Target, a DUF3307 domain-containing protein from Prochlorococcus (possibly just one domain of it): MYFLEKLVPLVLGHFVADFAIQTDTVAINKCPNNNSKININWSWWMTGHVSLHGLIVFFVTGNSYLAFAEAIIHFYIDYLKCMGKFNLLIDQTLHIICKMIWVLFIIST

Starting design, a 76-residue minibinder: SDAMKNELKFRRKMRKFLHPFMIELRPYLEDKLEEAKKAGDGEAEARTRLTIAAVKITIPISAKNIAQDPINEANQ

The site on the target is mostly helical. A hydrophobic stretch including Phe15, Val16, Phe19, Ala20 and Ile21 leads through a short loop to Asp24 and Ile28, while Phe59, Lys81 and Leu88 come from other helices. The binder meets this surface with its first and second helices. All structures and binding effects here are computed, not measured, and may be mistaken. Each round alters the parent, meaning the best design so far, and positions named in substitutions are the binder's.

Q: Assume Leu50Met is introduced. Is binding to the target predicted to drop?

A: No, it is predicted to stay level. Leu50, on the second helix, rests against the target's Phe59, whereas the more flexible methionine finds no lasting partner. That contact seems to contribute little, and the parent is kept.

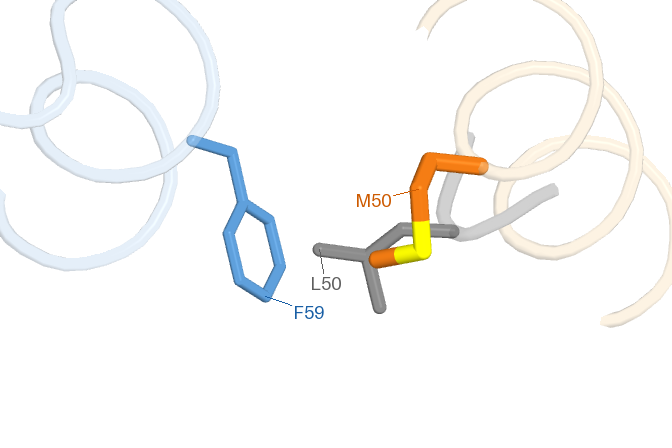
Leu50Met near the target's Phe59, with the old side chain in gray, the new one in orange and target residues in blue. Throughout, dashed lines are the polar contacts of just the one model drawn; some don't hold up in repeat predictions, and the text doesn't count them.

Q: Does Asn65Tyr weaken the modelled interaction between binder and target?

A: Yes, it weakens it. From the second helix, Asn65 hydrogen-bonds to the backbone of the target's Ala20 and Ile21. Tyrosine lies against the target's Ile21 and Thr23 but gives up that bonding. A small amide probably suits exposed backbone better than a bulky ring does, so Asn65 stays.

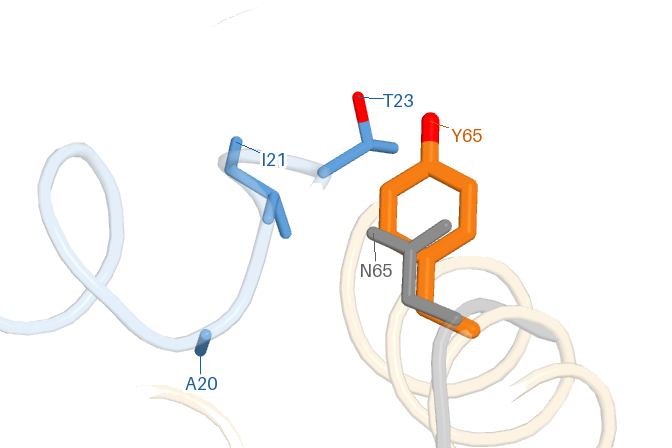
Asn65Tyr with the target's Ala20, Ile21 and Thr23.

Q: Does Leu18Phe undermine what the parent already does well against the target?

A: Yes, the prediction is poorer. Both side chains reach from the first helix to the target's Phe15, and the binder's Arg47 even gains a contact with the target's Gly62. The contacts do not explain the setback, though the rigid ring may fit less comfortably. Leucine is retained.

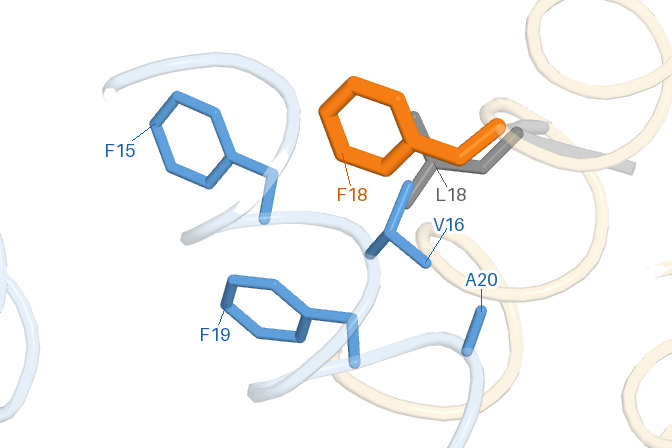
Leu18Phe among the target's Phe15, Val16, Phe19 and Ala20.

Q: Assume Leu8Phe is introduced. Is binding predicted to drop?

A: No, it is predicted to rise. Leu8, early in the first helix, touches the target's Asp24 and Ile28. Phenylalanine keeps both and extends to Ala27, so its broad face plausibly covers this patch more fully. The binder's Arg11 also ceases to sit near the target's similarly charged Lys30. This design becomes the parent.

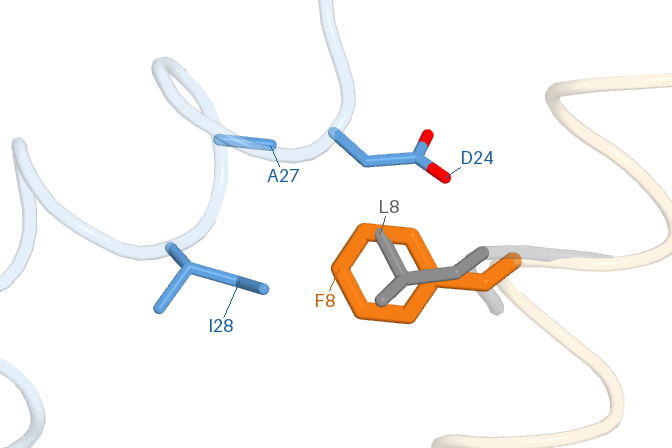
Leu8Phe with the target's Asp24, Ala27 and Ile28.

Q: Does Glu7Val weaken the modelled interaction?

A: Yes, it weakens it. Glu7, on the first helix, forms a salt bridge with the target's Lys81 and leans on Leu88. Short, uncharged valine loses the bridge and only grazes Leu88. The binder's Arg11 moves away from Lys81 and bonds with the target's Asp24 and the backbone of Gln22, but this apparently cannot make up the loss. Glu7 stays.

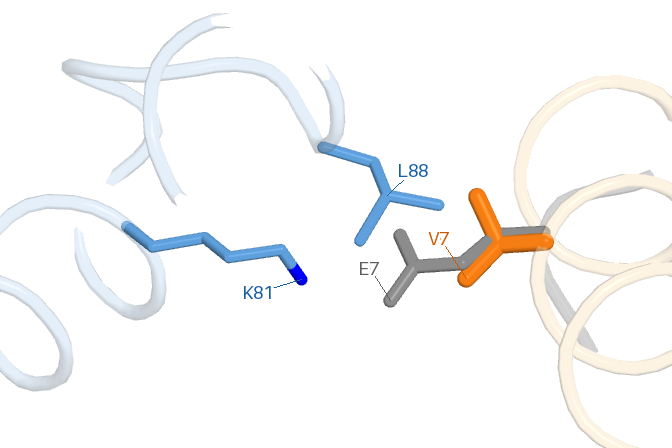
Glu7Val with the target's Lys81 and Leu88.

Q: Does Glu7Leu undermine the parent's predicted hold on the target?

A: Yes, severely. Leucine preserves the contact with the target's Leu88 but offers Lys81 nothing. The binder's Arg11 loses its hydrogen bond to the backbone of the target's Asp18, and the binder's Phe8 slips off the target's Ala27.

There are gains, as the binder's Arg11 leaves Lys81 to pair with the target's Asp24 and the binder's Arg15 bonds to the backbone of the target's Ala20. The losses around position 7 seem to outweigh them, and the substitution is dropped.

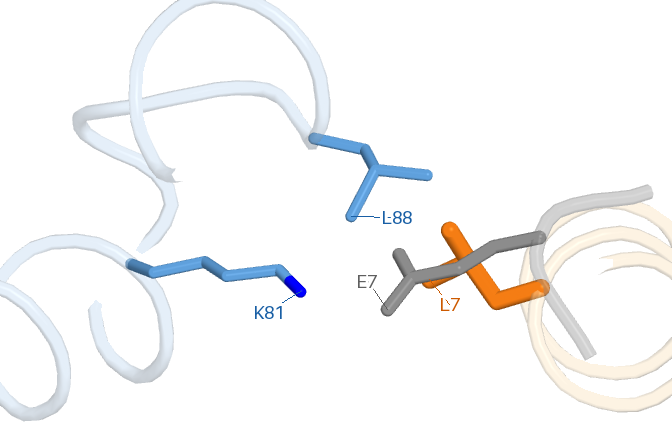
Glu7Leu beside the target's Lys81 and Leu88.

Q: Assume Met14Phe is introduced. Is binding predicted to drop?

A: No, it is expected to hold steady. Met14 lies against the target's Phe19 from the middle of the first helix. Phenylalanine touches both Phe19 and the target's Phe15, while the binder's Leu50 parts from the target's Phe59. The aromatic patch appears to accept this ring without rewarding it, so the parent stands.

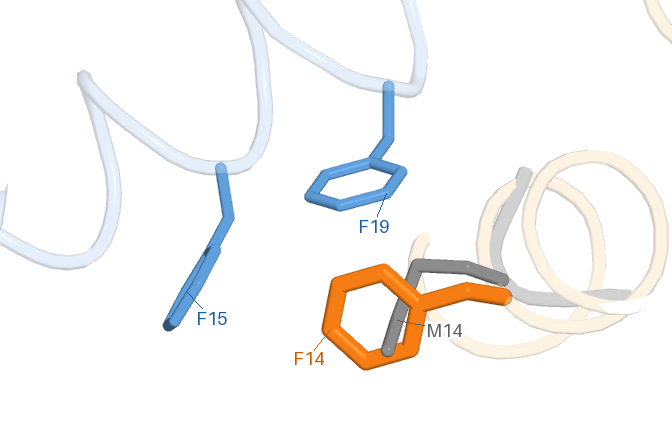
Met14Phe with the target's Phe15 and Phe19.

Q: Does Met14Trp weaken the modelled interaction?

A: Yes, by a wide margin. Tryptophan still meets the target's Phe19, but the binder's Arg15 loses its salt bridge to the target's Asp24, and the binder's Phe8 leaves the target's Ala27. Arg15 does gain a backbone hydrogen bond at the target's Ala20, and the binder's Arg11 moves clear of the target's Lys81. Since phenylalanine is tolerated, the larger double ring probably unsettles the helix's seating. Met14 stays.

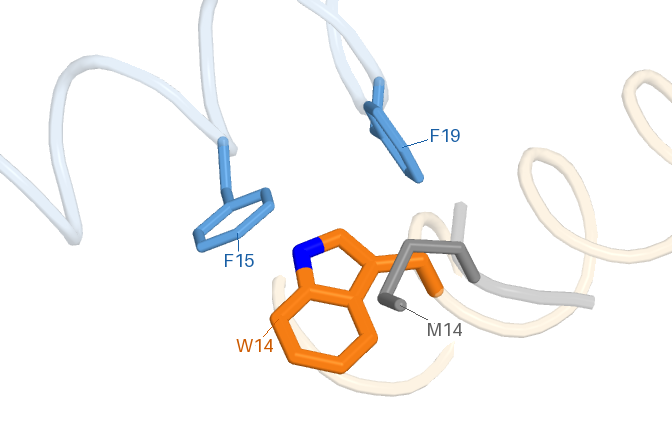
Met14Trp beside the target's Phe15 and Phe19.

Q: Does Met22Leu undermine what the parent already does well?

A: No, it is predicted to keep pace. Further along the first helix, methionine and leucine each contact the target's Val16. Either aliphatic side chain seems adequate for this nonpolar spot, and with no gain the parent remains.

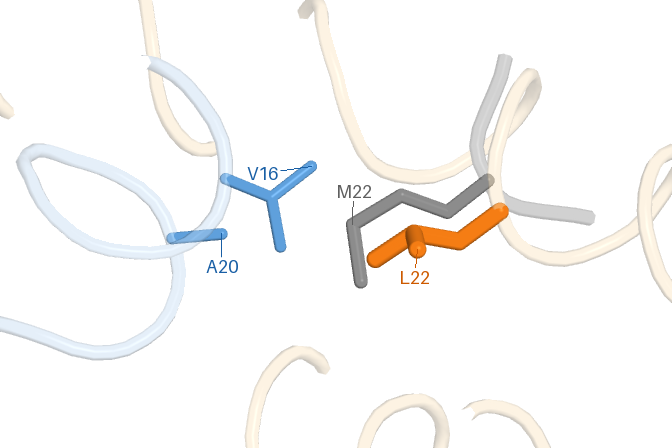
Met22Leu with the target's Val16 and Ala20.

Q: Assume Glu7Phe is introduced. Is binding predicted to drop?

A: Yes, a drop is predicted. The ring lies against the target's Lys81 and Leu88 but cannot form a salt bridge. The binder's Arg11 shifts from Lys81 toward the target's Gln22 and Asp24, and the binder's Phe8 loses the target's Ala27. A purely nonpolar ring looks like a poor exchange for the carboxylate, so Glu7 is kept.

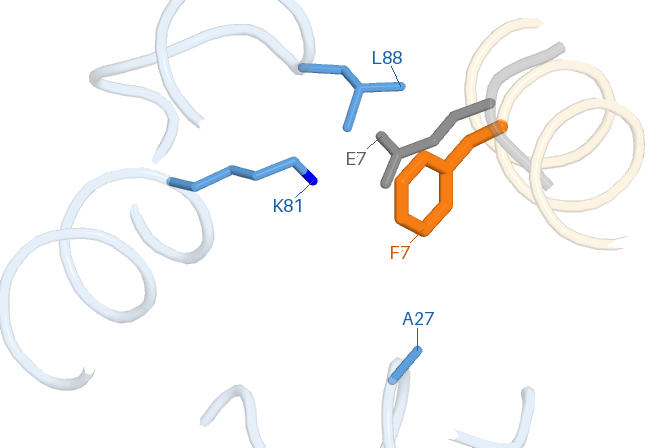
Glu7Phe with the target's Ala27, Lys81 and Leu88.

Q: Now that the parent carries Phe8, does Leu18Phe weaken the modelled interaction?

A: Yes, it does so again. The target's Phe15 remains the partner, and nothing changes elsewhere. The contacts still offer no explanation, but the same result in both backgrounds suggests a real preference in the predictions for leucine, which stays.

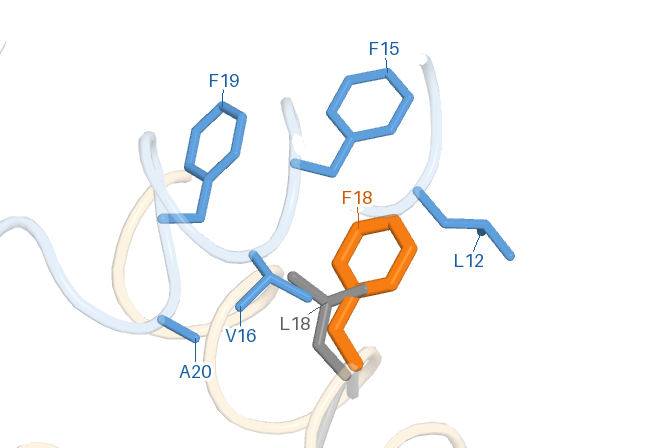
Leu18Phe among the target's Leu12, Phe15, Val16, Phe19 and Ala20.

Q: Does Ser62Asn undermine the parent's predicted hold on the target?

A: No, it keeps pace. Ser62, on the second helix, only brushes the target's Ala20, and the longer asparagine makes fuller contact. The binder's Leu18 also reaches Ala20, and its Arg47 bonds to the backbone of the target's Phe59.

However, the binder's Asn65 loses its hydrogen bond to the target's Ile21, and the binder's Arg11 approaches the target's positively charged Lys30. These shifts may cancel out, and the parent is unchanged.

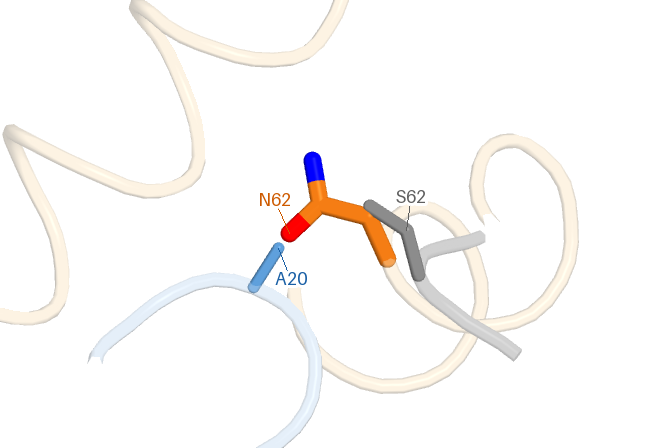
Ser62Asn with the target's Ala20.

Q: Assume Pro60Ala is introduced. Is binding predicted to drop?

A: No, it is predicted to improve. Neither residue makes lasting contact with the target, so the contacts cannot account for this. Proline lacks the backbone NH used in helical hydrogen bonding, while alanine favors helices. The substitution may therefore steady the second helix, which carries the binder's Ile61 and Asn65. It is carried forward in the new parent.

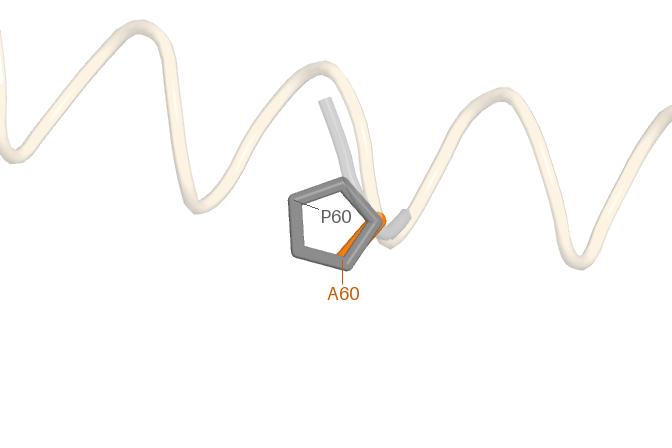
Pro60Ala, with no target residue close enough to be drawn.

Q: Does Pro20Asp weaken the modelled interaction?

A: No, the interaction tightens. Position 20, in the first helix, has no persistent target contact before or after, but other binder residues adjust. Leu18 gains the target's Ala20, Phe21 gains the target's Leu12, and Thr58 moves from the target's Ile21 to Val16. Removing proline plausibly lets the helix settle along this hydrophobic stretch; whether aspartate's charge matters is untested. This design becomes the parent.

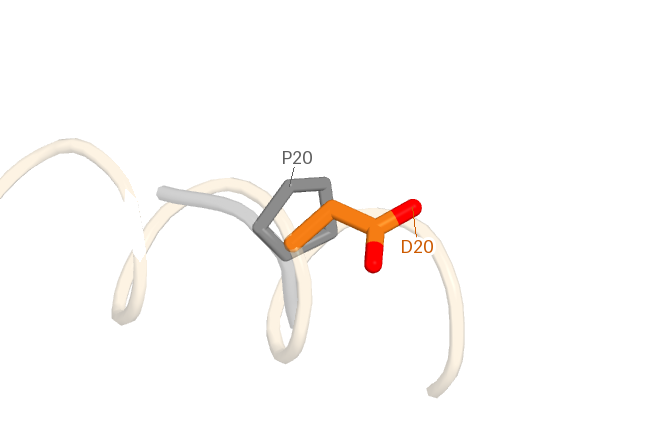
Pro20Asp, with no target residue near enough to appear.

Q: Does Arg11Leu undermine what the parent already does well?

A: Yes, the prediction is far worse. From the first helix, Arg11 hydrogen-bonds to the backbone of the target's Asp18 and lies along Phe19, although it sits near the target's positive Lys81. Leucine keeps the Phe19 contact and removes that repulsion, but it cannot make the hydrogen bond. The binder's Asn65 also loses touch with the target's Thr23. Arginine's polar tip is likely worth more than the repulsion costs, and it stays.

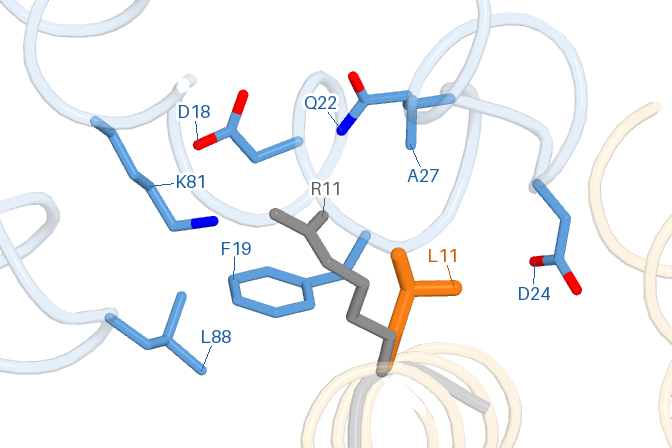
Arg11Leu among the target's Asp18, Phe19, Gln22, Asp24, Ala27, Lys81 and Leu88.

Q: Assume Ile61Val is introduced. Is binding predicted to drop?

A: No, it is predicted to stay about the same. Both branched side chains reach the target's Ile21 from the second helix, so isoleucine's extra carbon seems dispensable. The parent is kept.

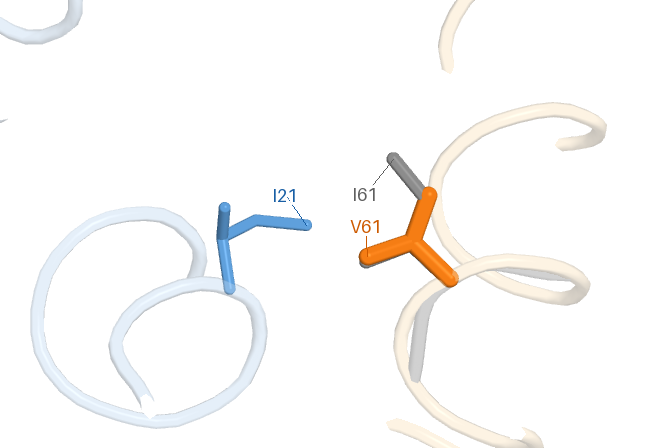
Ile61Val with the target's Ile21.

Q: Does Thr51Val weaken the modelled interaction?

A: No, it is essentially unaffected. Thr51, on the second helix, only skims the target's Phe59, and the similarly shaped valine makes no lasting contact. Trading a hydroxyl for a methyl probably matters little at this fringe, so Thr51 stays.

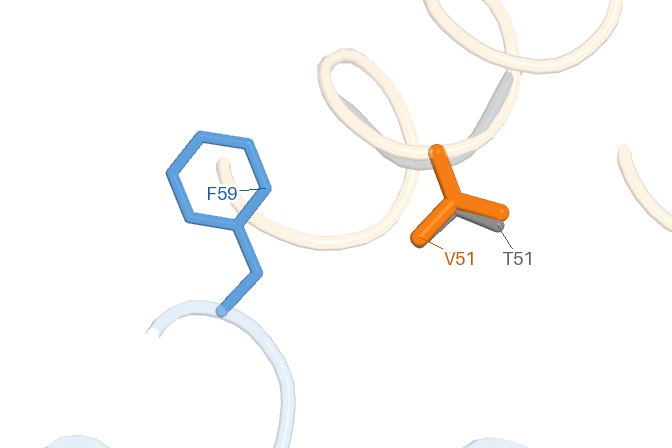
Thr51Val near the target's Phe59.

Q: Does Glu7Tyr undermine the parent's predicted hold on the target?

A: No, it keeps pace. Tyrosine gives up the salt bridge and lies against the target's Lys81 and Leu88. The binder's Arg11 again turns from Lys81 to the target's Gln22 and Asp24, while the binder's Met22 and Asn65 lose their contacts with the target's Val16 and Thr23, respectively.

The salt bridge thus appears replaceable. Tyrosine's hydroxyl may suit the lysine's surroundings better than phenylalanine does, but the parent has also changed since that round, so the cause is uncertain. Glu7 is retained.

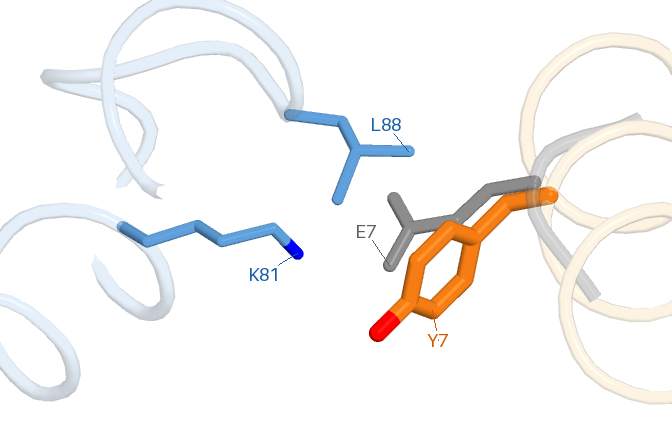
Glu7Tyr with the target's Lys81 and Leu88.

The best design overall carries Leu8Phe, Pro20Asp and Pro60Ala. It is predicted to be far better than the start, and its interface is modelled with confidence.

Final design: SDAMKNEFKFRRKMRKFLHDFMIELRPYLEDKLEEAKKAGDGEAEARTRLTIAAVKITIAISAKNIAQDPINEANQ

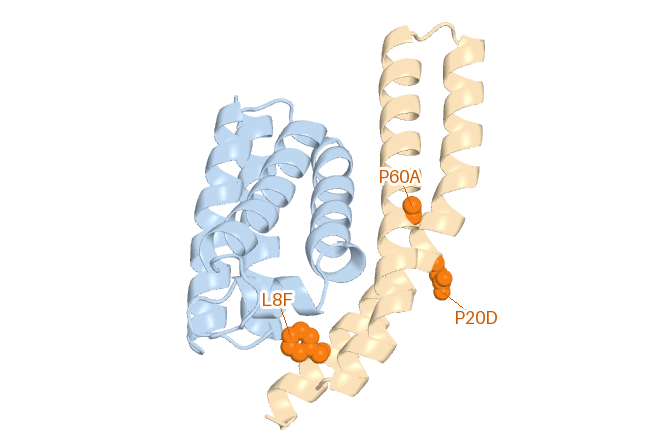
The whole final complex, with the target in pale blue, the binder in pale orange and the side chains that differ from the start as orange spheres.

Against this target, the predictions favor a binder that covers the hydrophobic stretch while bonding to the backbone beside it. On the binder's first helix, Phe10, Met14, Leu18, Phe21 and Met22 cover the target's surface from Leu12 to Ala20, and Phe8 spreads over the target's Asp24, Ala27 and Ile28. Position 14 accepts methionine or phenylalanine, and position 22 methionine or leucine. On the second helix, isoleucine or valine at 61 serves for the target's Ile21, while the edge near the target's Phe59 is indifferent to the changes tried.

For polar contacts, the predictions favor the binder's Arg11 and Asn65, which bond to the target's backbone. The binder's Arg12 and Arg15 pair with the target's Asp24, though neither is tested by substitution. Facing the target's Lys81, position 7 does best with glutamate or, in the later background, tyrosine.

The predictions disfavor valine, leucine or phenylalanine at binder position 7, tryptophan at 14, phenylalanine at 18, and giving up the backbone hydrogen bonds for leucine at 11 or tyrosine at 65. They also favor aspartate at 20 and alanine at 60 over the original helical prolines, even though neither position holds a steady contact with the target.